# Side-chain swaps in an antibody Fv designed against acetolactate synthase

The surface of acetolactate synthase covered by this antibody Fv comprises one face of a helix, the short loop after it and adjoining β-strands. It combines hydrophobic side chains, charged groups and exposed backbone. All structures and binding effects described here are predicted by computation, and none has been measured experimentally.

Target sequence: MIALTVRIDTLDALNVRLALHRALGDRIGVYLLSVDHAHAQSTLELQCERGELDAMMAAIMRGLPCAEFGPARPAAAITER

Starting Fv: VH: QVQLQESGPGLVKPSETLSLTCTVSGFSDSFYQWHWVRQAPGKGLEWLGVINNYGVAMYNTPFTSRLTISVDTSKNQFSLKLSSVTAADTAVYYCARRRSGAFAHWGQGTLVTVSS VL: EIVLTQSPDFQSVTPKEKVTITCRASQSVGSYLHWYQQKPDQSPKLLIKHASTLQSGIPSRFSGSGSGTDFTLTINSLEAEDAATYYCQQSASALTTFGQGTKLEIK

Here is the predicted structure of the unmutated complex.
């Protein structure tokens, strides 16, 4: 499992779920980490299998042009921090 | 504050490759989306492409065969290579950072002239 | 590709008058429409994002409105320093695009 941090426009909340559903169906964990009200942005953590990471990023870039990518790390590394 | 600065040759011969580097400073955010935008003299703004911090790039349709964007996160740099240039590629080239869909931070721009 | 068409292409204006610039999108962009000012030999400057959100440090005489396909940038009581070229930009598509620009000059 890989955890990817993504920052989105808060106005895009529905579009995030739609884009991820199109690319990977129900196999993606989506967790809200924080909201930055000053910039109207939300930071999410997305979890997918390692082999799906590139496909997930490409789908986000196509469907969510305002999205910004943060750190990607192994899901086990997240729990061991 | 984020600062971006373009660097590279100001003159490129036709059929050769245009190569530019953008250096980012004052930036501690781990979220990277780095863009190139150009402007031909007396013309409007044209978006060229974007790259994320993992090297996943997207290019504007007319440039998909000639444009390569790359990133070196250890140096806080990203680069543009545009192959097979013509006089139509003469422009001011900007690097820019997009946030919430808008370009709030721009480099100063660098004029690249394609001429024999 | 989403085409943004601005009107007018050029306008000569008198200080203190109200100026209106329009941007029309070839398909809906929702509220993902942004406005820039560019003075000669300078980089573009973001004025308004998401149709109507005025950016920090931008004078309150600037305002934006619209959604979907029709958008307006308004300068209430034009000042001489507002002579520039203005661009709209959409971010609803993965392929972001700019309008062709509107040049304002002082009479």
């Amino acid at each position: 499992m890989i955890a990817l941090t993504v920052r989105i426009d808060t106005l895009d909340a529905l579009n995030v779920r739609l884009a991820l559903h199109r690319a990977l169906g129900d196999r993606i964990g989506v967790y809200l980490l924080s909201v930055d009200h000053a910039h109207a942005q939300s930071t999410l953590e997305l979890q997918c299998e390692r082999g799906e990471l590139d496909a997930m990023m490409a789908a986000i870039m196509r469907g969510l042009p305002c999205a910004e990518f943060g750190p990607a790390r192994p899901a086990a590394a997240i729990t061991e921090r | 504050q984020v600062q971006l600065q373009e660097s590279g040759p100001g003159l490129v011969k036709p059929s050769e490759t245009l190569s530019l580097t953008c250096t980012v400073s004052g930036f501690s955010d781990s979220f990277y989306q780095w863009h190139w935008v150009r402007q031909a003299p007396g013309k409007g703004l044209e978006w060229l492409g974007v790259i994320n911090n993992y090297g996943v790039a997207m290019y504007n349709t007319p440039f998909t065969s000639r444009l390569t964007i790359s990133v070196d996160t250890s140096k806080n740099q990203f680069s543009l290579k545009l192959s097979s240039v013509t006089a139509a590629d003469t422009a001011v080239y900007y690097c820019a950072r997009r946030r919430s869909g808008a370009f709030a931070h721009w480099g100063q721009g660098t004029l690249v002239t394609v001429s024999s | 590709e989403i085409v943004l068409t601005q009107s007018p292409d050029f306008q000569s204006v008198t200080p203190k008058e109200k100026v209106t610039i329009t941007c029309r999108a070839s398909q809906s962009v929702g509220s993902y429409l942004h406005w820039y000012q560019q003075k000669p030999d300078q980089s573009p400057k973001l004025l308004i994002k998401h149709a109507s959100t005025l950016q920090s440090g931008i004078p309150s005489r600037f305002s934006g409105s619209g959604s979907g396909t029709d958008f307006t940038l308004t300068i209430n009581s034009l000042e001489a320093e507002d002579a520039a070229t203005y661009y709209c930009q959409q971010s609803a598509s993965a392929l972001t695009t700019f309008g062709q620009g509107t040049k304002l000059e002082i009479k």

Binder residues carry the prefix H: (heavy chain) or L: (light chain), and target residues have none. Numbering is sequential along each chain, not by an antibody scheme. Each mutant is built from and compared with the baseline, the best design up to that point.

## 1. H:Gly101 to Met

H:Gly101, in CDR-H3, only grazes Cys66. The predicted effect of methionine is negative, and the starting design remains the baseline. The new side chain cannot be placed reliably, so the contacts offer no explanation.

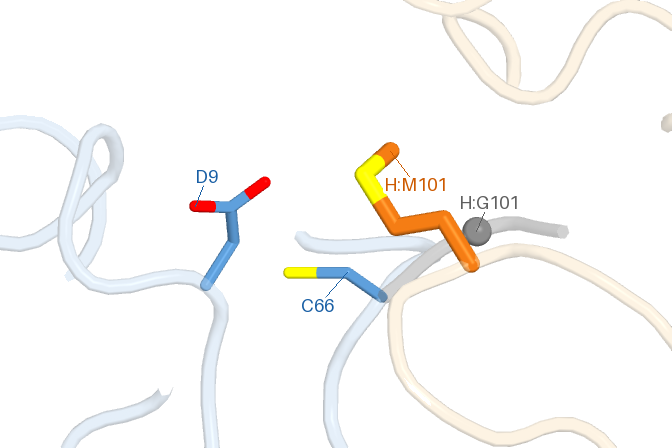
H:Gly101 to Met near Asp9 and Cys66, with the old residue gray, the new one orange and target residues blue. Each close-up shows one of several predicted models, with close polar atoms joined by dashes; the text goes by what most predictions agree on, which may be fewer bonds.

## 2. H:Ser30 to Asp and H:Val56 to Ile

H:Ser30 in CDR-H1 rests on Pro71, and H:Val56 in CDR-H2 lies against Met57 and Met61 of the helix. The mutant outperforms in silico and becomes the baseline.

H:Asp30 keeps the Pro71 contact, while H:Ile56 extends to Asp54 and Ala58 without leaving either methionine. Fuller coverage of the helix is the likely benefit, although the two swaps are not separated here.

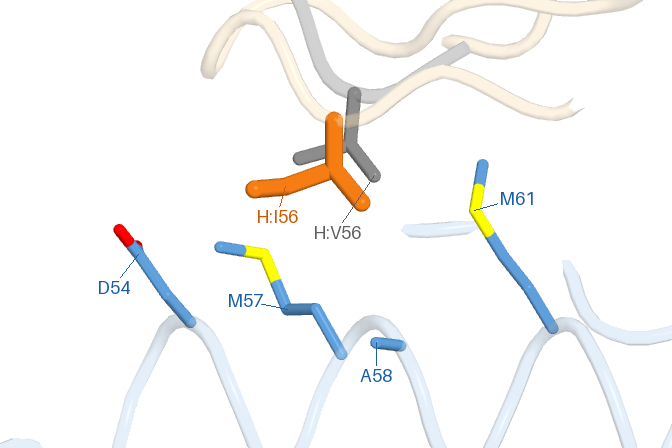
H:Val56 to Ile beside Asp54, Met57, Ala58 and Met61.

## 3. H:Asn52 to Arg and L:Tyr32 to Leu

H:Asn52 in CDR-H2 lightly touches Met57, Met61 and Phe69. L:Tyr32 in CDR-L1 hydrogen-bonds to Asp12 and leans on Cys66. This pair ranks worse and is discarded.

H:Arg52 reaches Met61 and bonds to the Pro65 backbone, but L:Leu32, lacking the ring and hydroxyl, finds no lasting partner. A backbone hydrogen bond between H:Tyr32 and Phe69 also disappears. These losses may outweigh the gains, which include bonds from H:Asn53 to the backbone of Phe69 and Gly70.

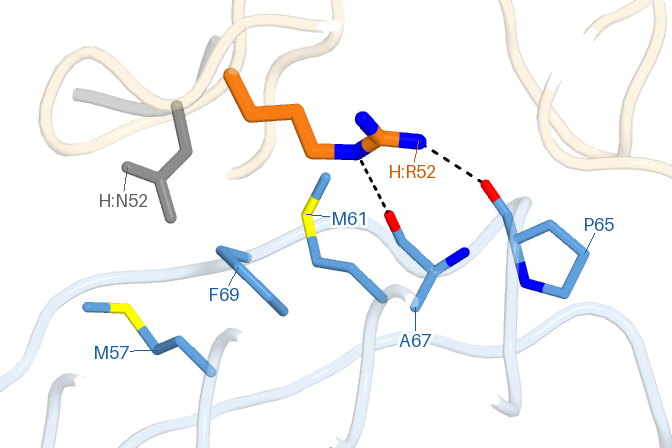
H:Asn52 to Arg among Met57, Met61, Pro65, Ala67 and Phe69.

## 4. H:Ile56 to Ala

H:Ile56 spans Asp54, Met57, Ala58 and Met61. Shortening it to alanine is predicted to diminish binding, so isoleucine stays. H:Ala56 touches only Met57, which suggests that this position needs enough hydrophobic bulk to bridge successive helical turns.

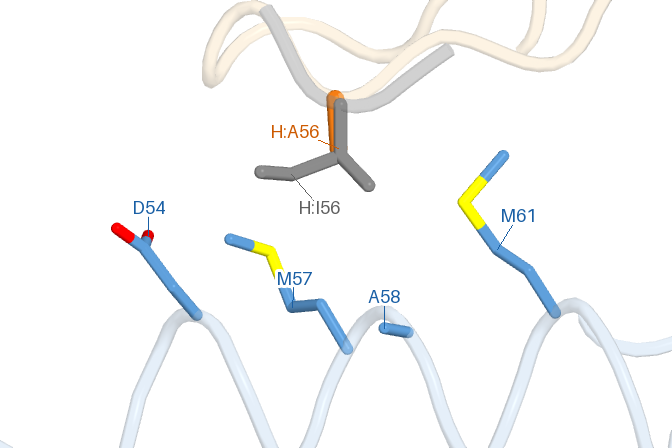
H:Ile56 to Ala opposite Asp54, Met57, Ala58 and Met61.

## 5. H:Asp30 to Lys, H:Phe31 to Tyr and H:Ser100 to Met

H:Asp30 touches Pro71, and H:Phe31 lies across two strands, covering Thr5 through Arg7 and Glu68 through Gly70. H:Ser100 in CDR-H3 hydrogen-bonds to Asp9 and, through its backbone, to Glu68. The mutant ranks about the same, leaving the baseline unchanged.

H:Tyr31 preserves most of the ring's contacts, whereas H:Lys30 only skims the target. H:Met100 trades hydrogen bonds for packing against Asp9 and Gln41, and H:Arg99 gains a salt bridge to Glu68 while losing its bond to Gln41. Gains and losses plausibly cancel.

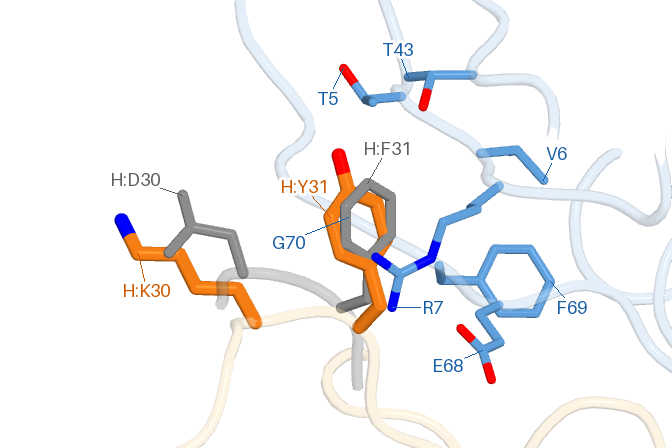
H:Phe31 to Tyr and H:Asp30 to Lys near Thr5, Arg7, Glu68, Phe69 and Gly70.

## 6. H:Arg98 to Gln

H:Arg98 in CDR-H3 hydrogen-bonds to the backbone of Pro65 in the target loop. Glutamine is superior by the score and is carried forward.

H:Gln98 bonds to the backbone of Pro65, Cys66 and Ala67 and nestles against Cys66. Its amide can both donate and accept hydrogen bonds, which probably suits exposed backbone better than the longer, donor-only side chain of arginine.

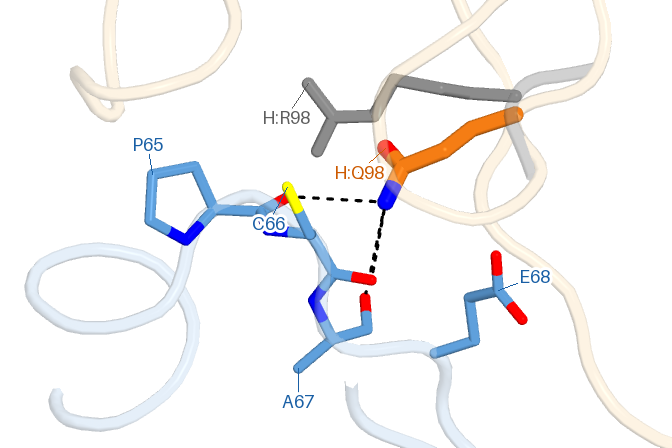
H:Arg98 to Gln alongside Pro65, Cys66, Ala67 and Glu68.

## 7. H:Asp30 to Ser, H:Ile56 to Val and H:Met58 to Pro

H:Asp30 meets Pro71, H:Ile56 covers the helix from Asp54 to Met61, and H:Met58 in CDR-H2 touches Met61 and Arg62. The predicted effect is strongly negative, and none of the swaps is kept.

H:Ser30 still meets Pro71, but H:Val56 gives up Asp54 and Ala58, H:Pro58 gives up Arg62, and H:Gln98 loses its bond to Ala67. Reversing mutant 2 probably accounts for part of the decline. Proline, which restricts the backbone and lacks an amide hydrogen, may also distort CDR-H2.

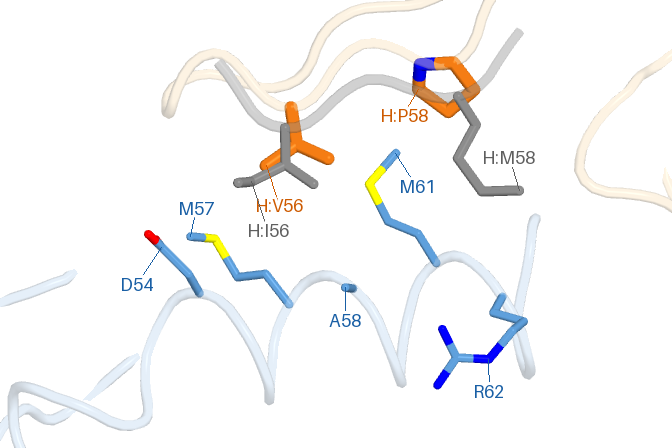
H:Ile56 to Val and H:Met58 to Pro facing Asp54, Met57, Ala58, Met61 and Arg62.

## 8. H:Phe31 to His and H:Gln33 to Tyr

In CDR-H1, H:Phe31 straddles two strands, while H:Gln33 bonds to the Ala67 backbone and touches Glu68 and Phe69. The mutant ranks far worse, and the baseline stands.

In the shifted pose, H:His31 contacts Phe69 through Pro71 but leaves Thr5 through Arg7. H:Tyr33 retains the Ala67 bond and reaches Met61. The salt bridge from H:Asp29 to Arg7 breaks, as does the backbone bond from H:Tyr32 to Phe69. Either the more polar histidine or the bulkier tyrosine could be displacing the loop.

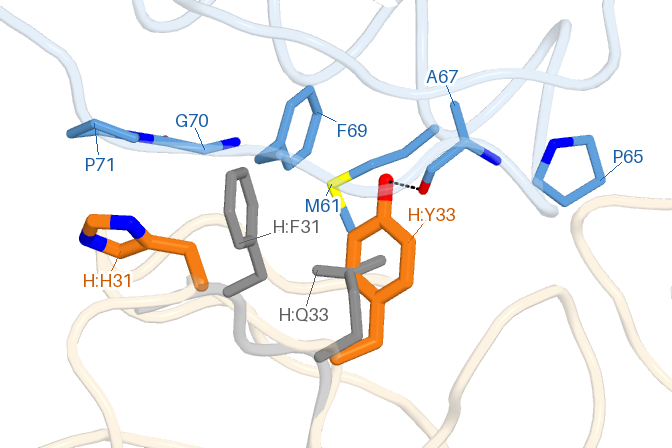
H:Phe31 to His and H:Gln33 to Tyr near Met61, Ala67, Phe69, Gly70 and Pro71, with the old binder overlaid on the new pose.

## 9. H:Asp29 to Arg and H:Ser100 to Glu

H:Asp29 in CDR-H1 forms a salt bridge with Arg7, and H:Ser100 hydrogen-bonds to Asp9, Gln41 and Glu68. Together the swaps underperform in silico and are dropped.

H:Arg29 has no stable contact, as might be expected beside a like charge. H:Glu100 takes over the pairing with Arg7 but forfeits the hydrogen bonds to Asp9 and Gln41. H:Tyr32 also loses its bond to Phe69, so the relocated salt bridge apparently fails to compensate for a looser CDR-H1.

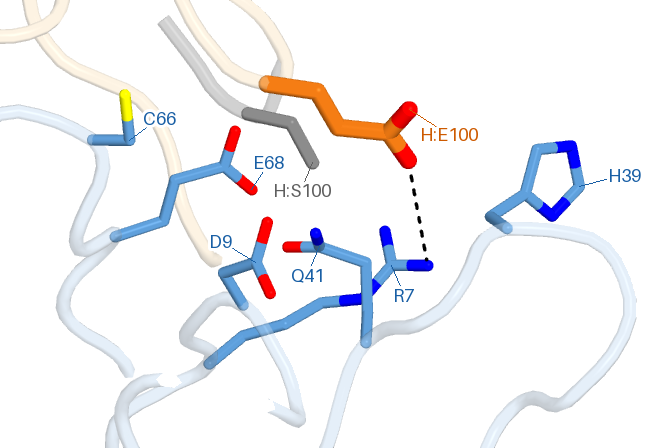
H:Ser100 to Glu among Arg7, Asp9, Gln41 and Glu68.

## 10. H:Phe31 to Leu and H:Arg99 to Asn

H:Phe31 covers both strands. H:Arg99 in CDR-H3 bonds to Gln41 and lies against His39 and the similarly charged Arg7. The combination is inferior by the score and is not adopted.

H:Leu31 touches only Gly70, and H:Asn99 merely brushes Glu68. CDR-H1 again loses its salt bridge to Arg7 and its backbone bond to Phe69. Any relief of charge repulsion seems too small to offset the lost contacts, though neither swap is tested alone.

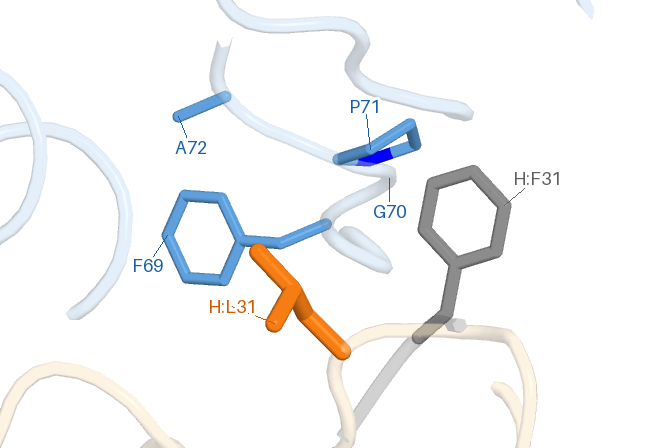
H:Phe31 to Leu near Phe69, Gly70, Pro71 and Ala72, with the old binder overlaid on the new pose.

## 11. H:Trp34 to Ser, H:Met58 to Phe and L:Ala94 to Tyr

H:Trp34 has no persistent target contact, H:Met58 touches Met61 and Arg62, and L:Ala94 in CDR-L3 touches Arg62. The mutant is predicted to boost binding, and all three swaps enter the baseline.

H:Phe58 adds Ala58 to the earlier contacts and L:Tyr94 adds Pro65, while H:Ser34 stays off the target. Nearby, H:Gln33 and H:Asn52 close in on Met61, although H:Gln33 loses its Ala67 bond. The two rings probably enclose the end of the helix more fully, but no single swap can be credited.

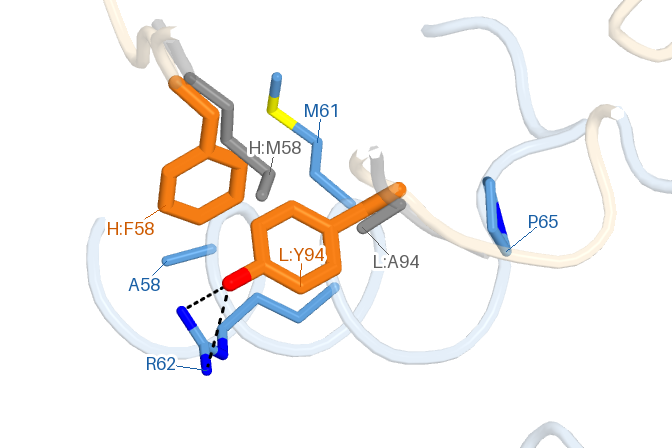
H:Met58 to Phe and L:Ala94 to Tyr around Ala58, Met61, Arg62 and Pro65.

## 12. H:Tyr54 to Val

H:Tyr54 in CDR-H2 sits against Leu4, Met57 and Ala72 and hydrogen-bonds to the backbone of Gly70 and Ala72. Valine ranks worse, so tyrosine is retained. H:Val54 reaches only Met57, suggesting that this site rewards a long ring tipped with a group that can bond to the strand.

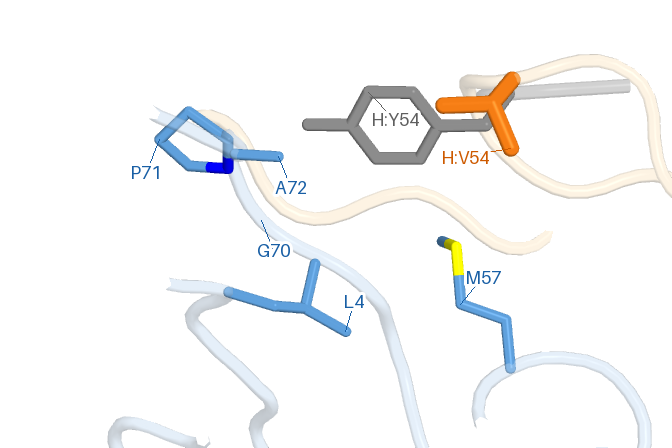
H:Tyr54 to Val beside Leu4, Met57, Gly70 and Ala72.

## 13. H:Phe58 to Tyr

H:Phe58 rests on Ala58, Met61 and Arg62. The predicted effect of adding a hydroxyl is neutral, and phenylalanine stays. H:Tyr58 holds Met61 and Arg62 and bonds to the Ala58 backbone. That bond may only repay the cost of removing water from the hydroxyl.

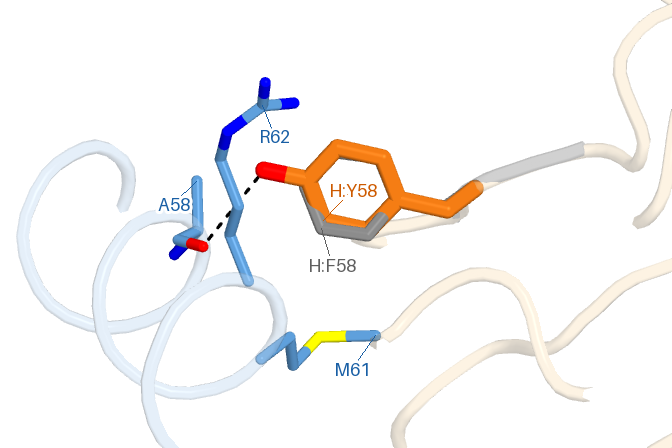
H:Phe58 to Tyr against Ala58, Met61 and Arg62.

## 14. H:Ile56 to Thr, H:Phe58 to Asp and L:Ala92 to Ser

H:Ile56 and H:Phe58 together cover the helix face from Asp54 to Arg62, while L:Ala92 in CDR-L3 just reaches Pro65. This mutant underperforms in silico and is set aside.

H:Thr56 keeps only Met61, and H:Asp58 keeps only Arg62, now with a salt bridge. L:Ser92 remains marginal. A charge pair appears to be a poor substitute for broad hydrophobic contact on this helix.

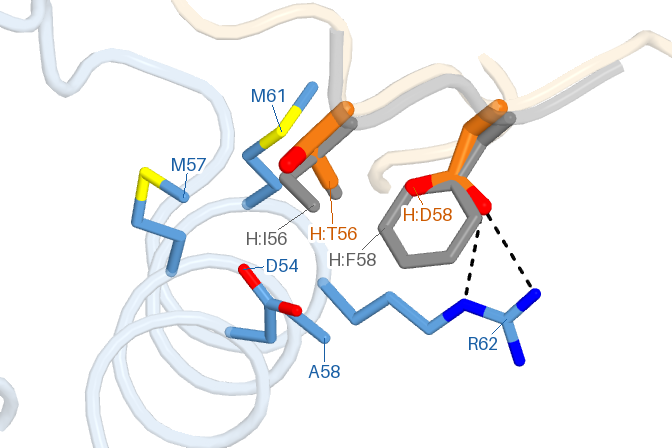
H:Ile56 to Thr and H:Phe58 to Asp opposite Asp54, Met57, Ala58, Met61 and Arg62.

## 15. H:Tyr32 to Val and H:Gln98 to Gly

H:Tyr32 pairs backbone to backbone with Phe69. H:Gln98 bonds to the backbone of Pro65 through Ala67 and, in this baseline, to Glu68. The swaps are predicted to diminish binding and are not carried forward.

Both new residues make only glancing contacts, H:Val32 with Arg7 and Glu68, and H:Gly98 with Glu68. Removal of the glutamine's hydrogen bonds is a likely cause, and glycine may also make CDR-H3 more flexible.

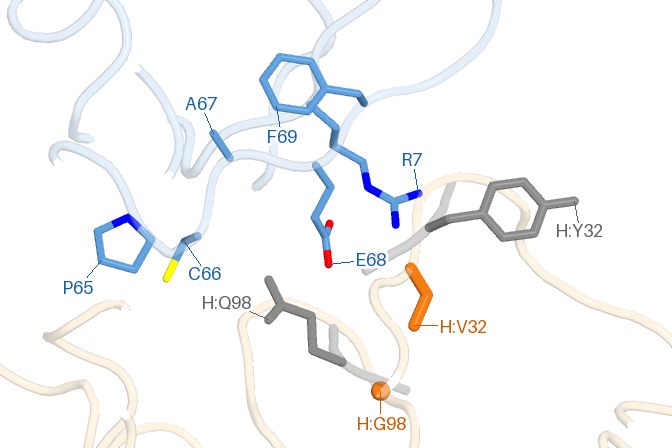
H:Gln98 to Gly and H:Tyr32 to Val near Arg7 and Pro65 through Phe69.

## 16. H:Tyr32 to Val

H:Tyr32, the backbone partner of Phe69, is now swapped alone. The mutant is about equal by the score, and the baseline is retained.

H:Val32 preserves the backbone bond, so the ring seems dispensable. By inference, the decline in mutant 15 stems mainly from H:Gln98 to Gly, alone or in combination with the valine.

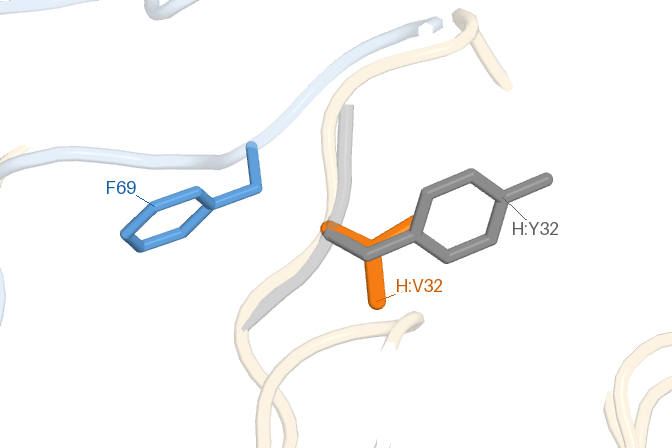
H:Tyr32 to Val next to Phe69.

## Final design and the preferences of the target

The best design is mutant 11, which ranks far better than the starting Fv. It carries H:Ser30 to Asp, H:Trp34 to Ser, H:Val56 to Ile, H:Met58 to Phe, H:Arg98 to Gln and L:Ala94 to Tyr, and its interface is predicted with confidence.

Final Fv: VH: QVQLQESGPGLVKPSETLSLTCTVSGFSDDFYQSHWVRQAPGKGLEWLGVINNYGIAFYNTPFTSRLTISVDTSKNQFSLKLSSVTAADTAVYYCARQRSGAFAHWGQGTLVTVSS VL: EIVLTQSPDFQSVTPKEKVTITCRASQSVGSYLHWYQQKPDQSPKLLIKHASTLQSGIPSRFSGSGSGTDFTLTINSLEAEDAATYYCQQSASYLTTFGQGTKLEIK

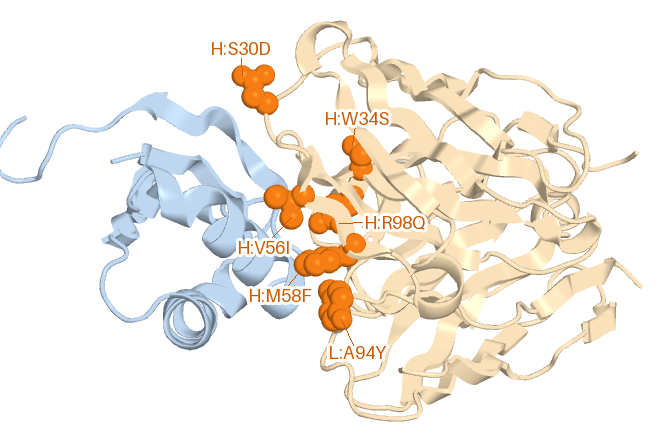
The final complex, with the target pale blue, the binder pale orange and side chains that differ from the start as orange spheres.

On the helix, the predictions favor broad hydrophobic coverage, supplied by a large aliphatic residue at H:56 and phenylalanine or tyrosine at H:58. L:Tyr94 extends that coverage to Pro65, although its own contribution is not isolated. At the target loop, they favor glutamine at H:98, whose amide complements the exposed backbone.

Along the strands, the favored arrangement has tyrosine at H:54, a phenylalanine or perhaps tyrosine ring at H:31, and an acidic H:29 facing Arg7, with H:Arg99 and H:Ser100 supplying polar contacts. H:32 appears to contribute through its backbone bond to Phe69 more than through its side chain.

The predictions argue against small or polar residues at H:56, valine at H:54 and methionine at H:101. From combined swaps only, they also disfavor proline or aspartate at H:58, histidine or leucine at H:31, glycine at H:98, and new salt bridges gained at the expense of existing packing and backbone hydrogen bonds.